# Designing an antibody against an acylphosphatase

The target, an Acinetobacter acylphosphatase: MQQGFYLTVMGKVQGVGYRRWFAKQAQAKGLTGYVKNLANGEVEAVIYGERCAVQEMLDQSLVGPSRAEVTYLHYRSYDQTDDQGFSIVR

The starting antibody Fv: VH: EVQLVESGGGLVQPGGSLRLSCATSGYIPDTDVIHWVRQAPGKGLEWVASILYFNGYTNYNQRFKGRFTISLDKSKRTAYLQMNSLRAEDTAVYYCASIDAFGRSYWGQGTLVTVSS VL: DIQMTQSPSSLSASVGDRVTITCRASQSLDDNGRSSVHWYQQKPGKAPKVLISYATKLQSGVPSRFSGSGSGTDFTLTISSLQPEDFATYYCQHYYRGVLTFGQGTKVEIK

The two are predicted to dock like this:
């Protein structure tokens, strides 16, 4: 069963290796989508794939790499993806 | 299925305090947020506060800042609303609610708080 | 902070009527290509029940006579042919980052 989410991650999440870590995790889980730094200091992402893998990625996104400190996660369902893999968007 | 049950409502005098409980059953993911929403008799819905299940991060309607405190005990799967310095205008049914990423919502039955002499 | 204003505040209608309720937000409710606006029905003594999510998405078990439309700041709930069980109060609602905002409600009454 396929499932997708759009999410924004708040806290100390830029300049700490979060996007690279996120992409590595998502790729290992076979997810499609992207991760991107926003001008306001937040990180946005789209994840899409098998339900269990997507849920694991959401749970991990709250933790992040050791230098990150996630304070809040906003997320909602996302119905479509054109992405063939998972990428970091600059 | 997520179910929520409020308790702790009752009659209290102005200036008094009351703590409401929202017992949840079913799985609550760390990504989820629990809300308190109230409704005064004959009036509309008014959001009070929310708490992120993961780390206890809180948001408040500024109308209640300093008087109401939301908290969460994850081990008991229960959210709380501590209400202090109660006034007659705080008389309402208080609901707890959870809204998921698909826009589905889960509401308790509500608990009545009456603030009167 | 966002304010949401519903129109009308109340209306009287007969079974079979088409009913339209509008919700105007003080700023855009777009959440990266999806409007974060939801429509609720509430009957006396009951908790609210979601009908429409993300402006247009009909929730499971909700009759197809309910529909939603709109984008940006202006949103509409439509009941195509009012039924006896539809006499209730309807709310638009916005959710963003743990904060809920409700419109003031629209009471739909029997004419």
């Amino acid at each position: 069963m396929q499932q997708g989410f759009y999410l924004t991650v708040m806290g100390k999440v830029q300049g700490v290796g979060y996007r690279r870590w996120f992409a590595k995790q998502a790729q290992a889980k076979g997810l499609t989508g992207y991760v991107k730094n926003l001008a306001n200091g937040e990180v946005e992402a789209v994840i899409y794939g098998e339900r269990c893998a997507v849920q694991e990625m959401l749970d991990q996104s709250l933790v992040g790499p050791s230098r990150a400190e996630v304070t809040y996660l906003h997320y909602r369902s996302y119905d479509q993806t054109d992405d063939q893999g998972f990428s970091i968007v600059r | 299925e997520v179910q929520l049950v409020e308790s702790g409502g009752g009659l209290v005098q102005p200036g008094g305090s009351l703590r409401l409980s929202c017992a949840t059953s079913g799985y609550i993911p760390d990504t989820d947020v629990i809300h308190w929403v109230r409704q005064a008799p004959g009036k509309g819905l008014e959001w009070v506060a929310s708490i992120l299940y993961f780390n206890g991060y809180t948001n408040y309607n500024q109308r209640f800042k300093g008087r109401f405190t939301i908290s969460l005990d994850k081990s008991k799967r229960t959210a709380y609303l501590q209400m202090n310095s109660l006034r007659a205008e705080d008389t309402a049914v208080y609901y707890c609610a959870s809204i998921d990423a698909f826009g589905r919502s889960y509401w308790g039955q509500g608990t009545l708080v009456t603030v009167s002499s | 902070d966002i304010q949401m204003t519903q129109s009308p505040s109340s209306l009287s209608a007969s079974v079979g009527d088409r009913v339209t309720i509008t919700c105007r937000a003080s700023q855009s409710l777009d959440d990266n290509g999806r409007s974060s606006v939801h429509w609720y029905q509430q009957k006396p003594g009951k908790a609210p029940k979601v009908l429409i999510s993300y402006a247009t998405k009909l929730q499971s078990g909700v009759p197809s006579r309910f529909s939603g439309s709109g984008s940006g700041t202006d949103f509409t709930l439509t009941i195509s042919s009012l039924q006896p069980e539809d006499f209730a109060t309807y709310y638009c609602q916005h959710y963003y980052r743990g904060v809920l905002t409700f419109g003031q409600g629209t009471k739909v009454e029997i004419k």

The site spans a β-sheet face, including the strand from target Thr71 to Ser77, and a helix carrying Leu58 and Leu62. Numbering is sequential along each chain. Binder residues are marked heavy-chain or light-chain, and the residues they touch are the target's. Every structure and outcome here is computed, with no assay behind it. Each design is compared with the parent, the best so far.

## The heavy-chain loops and their neighbours

Design 1 combines heavy-chain Asn55→Thr + Ala101→Tyr with light-chain Asp31→Glu + Lys57→Arg. Asn55 hydrogen-bonds to Thr71's backbone, Ala101 packs on Phe5, Tyr75 and Arg76, and Asp31 and Lys57 form salt bridges with Arg76 and Asp79. Is this a better binder?

Result: No, it is predicted to bind far worse. No reliable pose emerges, and no single mutation can be blamed.

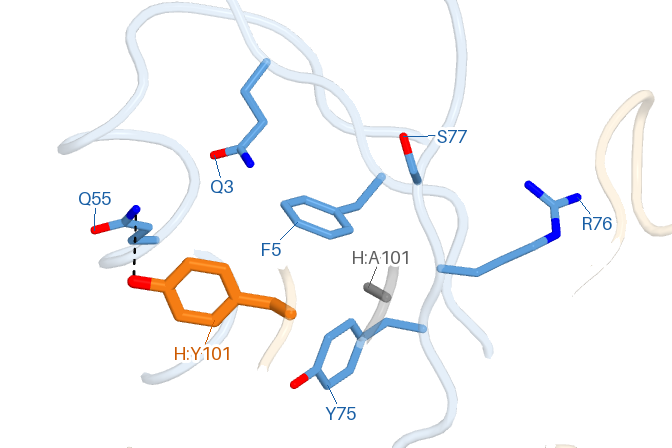
Heavy-chain Ala101→Tyr near Phe5, Tyr75 and Arg76, with the old side chain gray, the new orange and target residues blue. Dashes in these pictures mark polar contacts in a single prediction; the discussion ignores those that don't recur across predictions.

Design 2 is heavy-chain Val33→Pro, where valine only grazes Tyr72. Is binding diminished?

Result: No, predicted binding is about equal. Proline also grazes Tyr72, suggesting that this side chain contributes little. The parent stays.

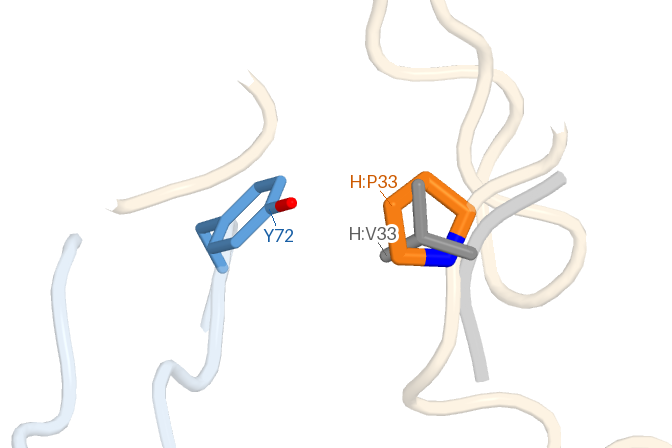
Heavy-chain Val33→Pro beside Tyr72.

Design 3 is heavy-chain Ala101→Val alone. Besides its packing, the alanine pairs backbone to backbone with Ser77. Which way does binding move?

Result: Sharply downward, in the prediction. The pose is uncertain; a branched side chain may disturb that close backbone pairing in this parent.

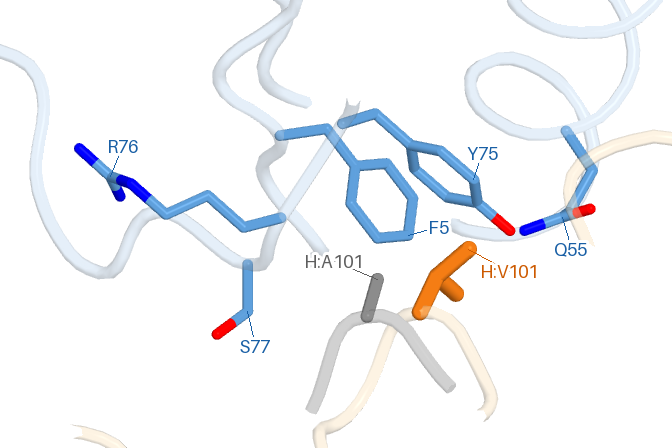
Heavy-chain Ala101→Val overlaid on the parent's pose near Phe5, Tyr75 and Ser77.

Design 4 is heavy-chain Phe54→Glu, replacing a ring that rests on Leu62. How would binding shift?

Result: It is predicted to weaken greatly, with no dependable pose. A carboxylate is probably costly against this hydrophobic patch.

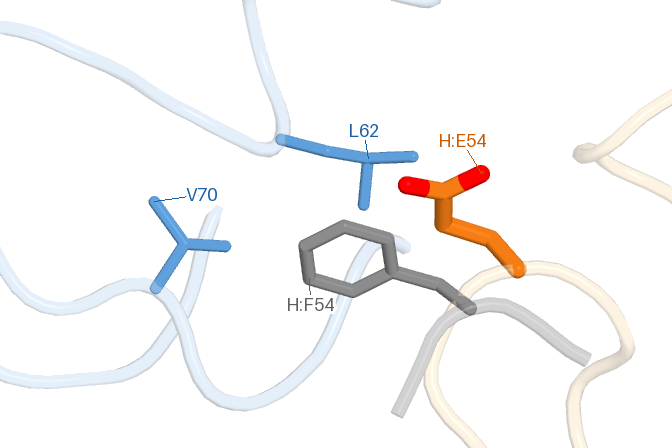
Heavy-chain Phe54→Glu overlaid on the parent's pose near Leu62 and Val70.

Design 5 is heavy-chain Phe102→Thr. The phenylalanine packs on Gln3, Phe5 and Ser77. Would you agree that the variant binds better?

Result: The prediction disagrees, rating it far worse and leaving the pose unsettled. Threonine likely cannot cover the surface the ring does.

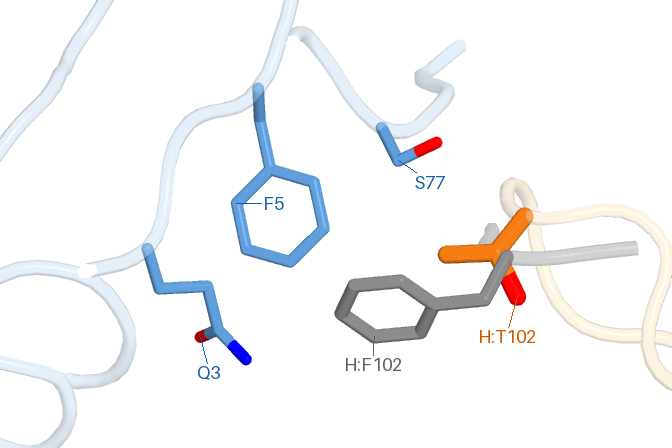
Heavy-chain Phe102→Thr overlaid on the parent's pose near Gln3, Phe5 and Ser77.

Design 6 joins heavy-chain Asp30→Glu + Phe54→His + Tyr57→Trp with light-chain Tyr95→Phe. Asp30 brushes Leu62, Phe54 packs on it, Tyr57 lies on Tyr72 and Tyr95 on His74. Is binding diminished?

Result: Yes, predicted binding falls. The mutations look conservative, but without a trustworthy pose their effects cannot be separated.

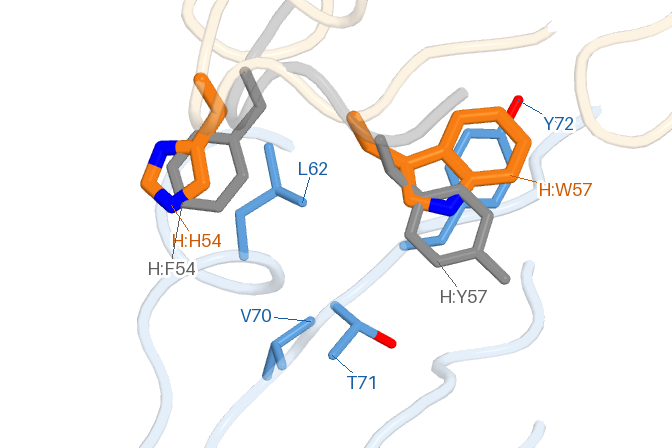
Heavy-chain Phe54→His + Tyr57→Trp near Leu62, Thr71 and Tyr72.

## CDR-L3 at target His74

Design 7 is light-chain Tyr96→Asp, at a ring that packs on His74. Which direction does binding take?

Result: Downward, as modelled, with no clear pose. Aspartate could in principle pair with histidine, but the ring's packing seems more valuable.

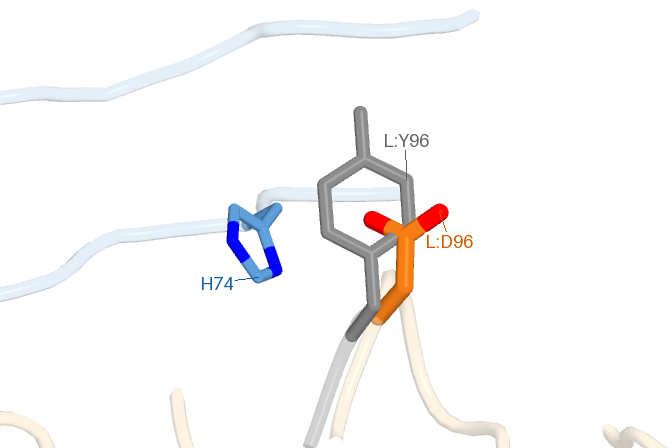
Light-chain Tyr96→Asp beside His74.

Design 8 is light-chain Arg97→Tyr. The arginine forms a salt bridge with Glu42, hydrogen-bonds to Thr8 and packs on Met10 and His74. How would binding shift?

Result: It is expected to weaken greatly, and the pose is unresolved. Tyrosine can pack, but lacks the charge that likely anchors this loop to Glu42.

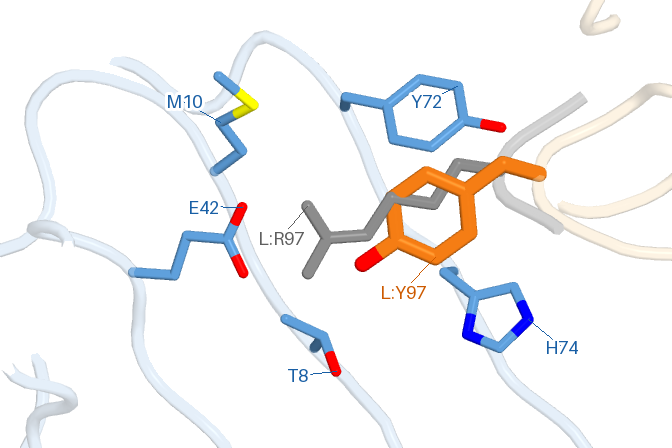
Light-chain Arg97→Tyr among Thr8, Met10, Glu42 and His74.

## CDR-H2 at target Tyr72 and Leu62

Design 9 is heavy-chain Leu52→Tyr, where leucine packs on Tyr72. Does it beat the parent?

Result: No, it is predicted to bind far worse. No convincing pose appears; a longer, rigid ring may crowd Tyr72.

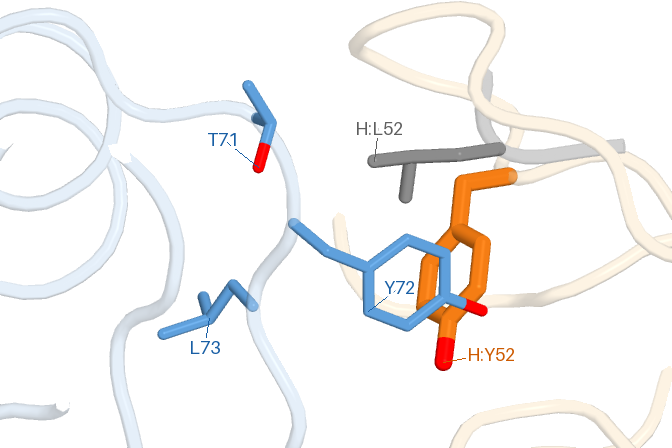
Heavy-chain Leu52→Tyr overlaid on the parent's pose near Thr71, Tyr72 and Leu73.

Design 10 takes heavy-chain Tyr57→Trp alone, at another contact with Tyr72. Is binding diminished?

Result: Yes, greatly, in the prediction, and the pose is doubtful. The larger ring may fit poorly, though design 6 includes it and loses less.

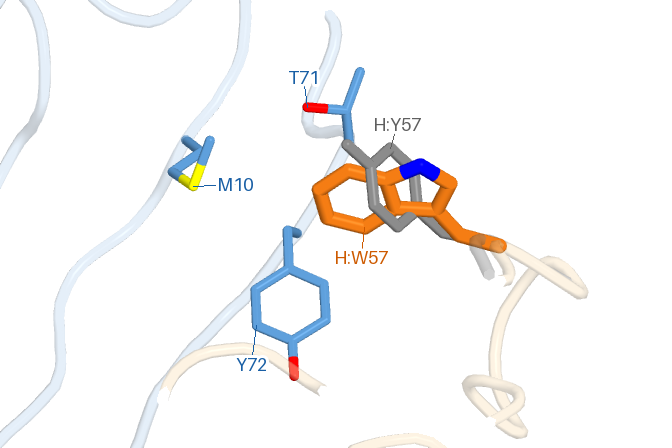
Heavy-chain Tyr57→Trp near Met10, Thr71 and Tyr72.

Design 11 is heavy-chain Phe54→Leu, again opposite Leu62. Which way does binding move?

Result: Predicted binding drops, though less than with glutamate. With no firm pose, one can only infer that hydrophobicity helps and a broad ring helps more.

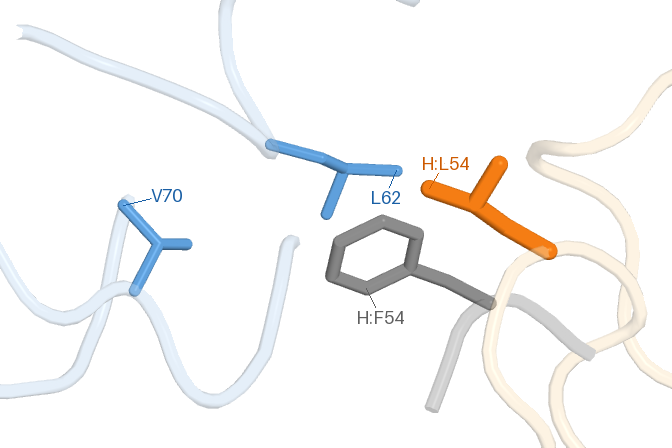
Heavy-chain Phe54→Leu near Leu62 and Val70.

Design 12 is heavy-chain Tyr57→Ile, putting a branched aliphatic group where the ring meets Tyr72. How would binding shift?

Result: It is predicted to weaken, with no assured pose. Since tryptophan also loses, tyrosine's particular size and shape probably matter.

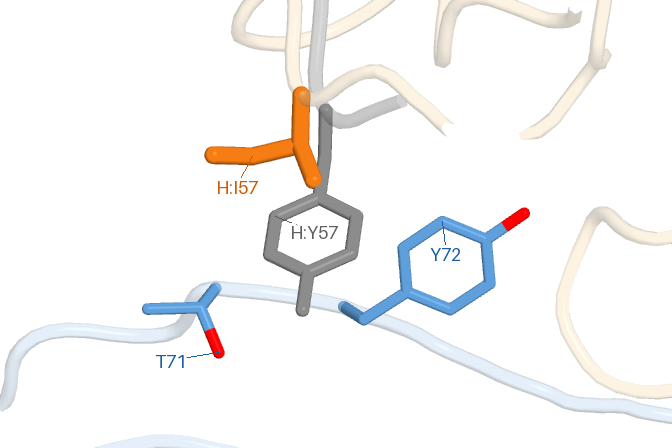
Heavy-chain Tyr57→Ile beside Thr71 and Tyr72.

## CDR-L1 along the target's sheet

Design 13 is light-chain Arg34→Asn. The arginine forms a salt bridge with Asp79 and packs against the like-charged Arg76. Is the variant a better binder?

Result: Yes, it is predicted to bind far better and becomes the parent. Asn34 hydrogen-bonds to Ser77 and Asp79, while its backbone bonds to Arg76 and Ser77. Relief from repulsion and this new network probably outweigh the lost salt bridge and the hydrogen bonds that light-chain Asp31 gives up.

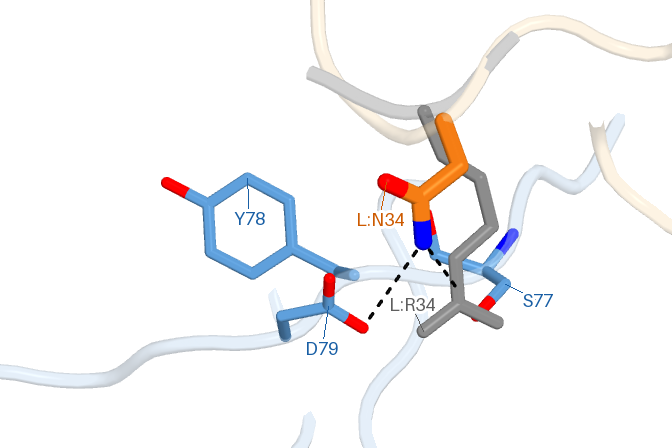
Light-chain Arg34→Asn near Ser77, Tyr78 and Asp79, with the old binder overlaid on the new pose.

Design 14 is light-chain Asn32→His. The asparagine packs on and hydrogen-bonds to Tyr6, and its backbone bonds to Arg76. Is binding diminished?

Result: No, predicted binding is enhanced, and the mutation is carried forward. Histidine keeps both Tyr6 contacts but loses the Arg76 bond here, so the contacts do not explain the gain.

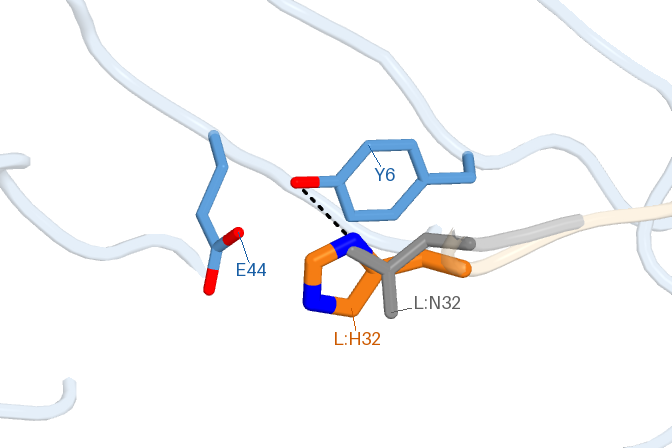
Light-chain Asn32→His near Tyr6 and Glu44.

## Both chains around target Tyr75

Design 15 combines heavy-chain Asp30→Ser + Phe54→Tyr + Ala101→Val with light-chain Ser36→Asn. Asp30 skims Asp59 and Leu62, Phe54 packs on Leu62 and Val63, Ala101 on Phe5 and Tyr75, and Ser36 grazes Tyr75 and Arg76. Which direction does binding take?

Result: Upward, as computed, and all four mutations join the parent. Ser30 and Tyr54 keep their predecessors' contacts, Val101 also reaches Leu58, and Asn36 hydrogen-bonds to Tyr75's backbone. None can take sole credit. Valine's contrast with design 3 suggests that context matters: this parent's Ala101 no longer pairs with Ser77, perhaps leaving room for branching.

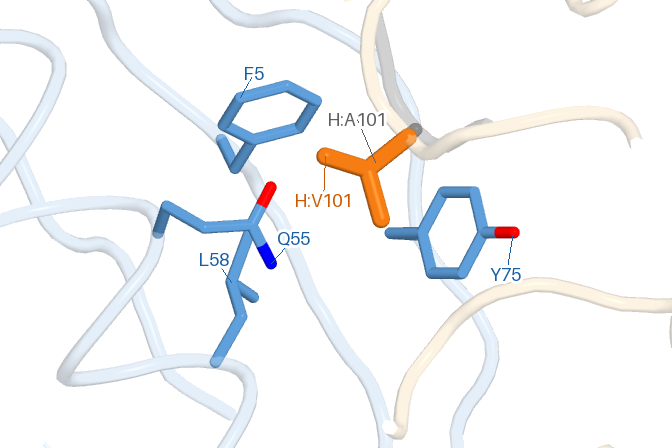
Heavy-chain Ala101→Val among Phe5, Gln55, Leu58 and Tyr75.

Design 16 is light-chain Tyr54→Ser, at a ring packed on Arg76 and Ser77. How would binding shift?

Result: It is predicted to weaken. Serine scarcely reaches Ser77, and light-chain Leu29 and Asn34 lose backbone bonds to Arg76 and Ser77. The ring may brace that neighbouring loop.

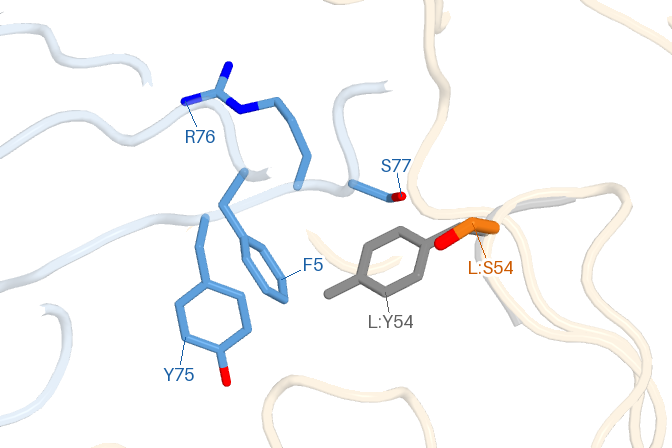
Light-chain Tyr54→Ser near Tyr75, Arg76 and Ser77.

Design 17 joins heavy-chain Tyr57→Thr + Asp100→Tyr + Val101→His with light-chain Arg97→Lys. Tyr57 packs on Thr71 and Tyr72, Asp100 brushes Tyr75, Val101 meets Phe5, Leu58 and Tyr75, and Arg97 bridges to Glu42. Is this a better binder?

Result: No, it is predicted to be far worse, with no credible pose. Several established contacts change together, so the cause cannot be isolated.

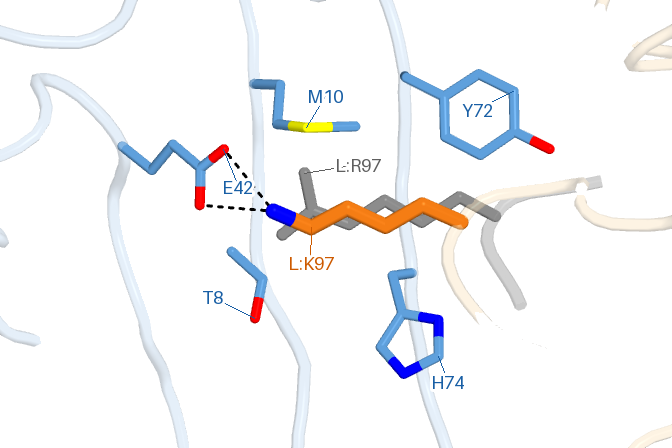
Light-chain Arg97→Lys among Thr8, Met10, Glu42 and His74.

## What the target wants

Design 15 is the best overall, with a confidently modelled interface and far better predicted binding than the start. It carries heavy-chain Asp30→Ser + Phe54→Tyr + Ala101→Val and light-chain Asn32→His + Arg34→Asn + Ser36→Asn.

Its sequence: VH: EVQLVESGGGLVQPGGSLRLSCATSGYIPSTDVIHWVRQAPGKGLEWVASILYYNGYTNYNQRFKGRFTISLDKSKRTAYLQMNSLRAEDTAVYYCASIDVFGRSYWGQGTLVTVSS VL: DIQMTQSPSSLSASVGDRVTITCRASQSLDDHGNSNVHWYQQKPGKAPKVLISYATKLQSGVPSRFSGSGSGTDFTLTISSLQPEDFATYYCQHYYRGVLTFGQGTKVEIK

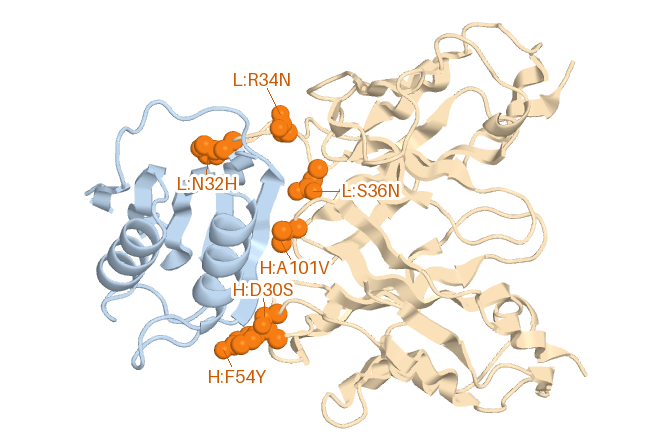
The final complex, with the target pale blue, the binder pale orange and side chains that differ from the start as orange spheres.

On the heavy chain, the predictions favor Leu52 and Tyr57 against target Tyr72, phenylalanine or tyrosine at 54 over Leu62, and Phe102 against Phe5. Position 101 suits a small hydrophobic residue, with valine accepted only alongside other mutations.

On the light chain, they favor Arg97 reaching target Glu42, Tyr96 on His74, Tyr54 on Arg76 and Ser77, and His32 at Tyr6. The largest gain comes from a neutral, hydrogen-bonding asparagine at 34.

They argue against a positive charge at that position beside target Arg76, against trading the contacting rings for small or acidic side chains, and against extra bulk at Tyr72.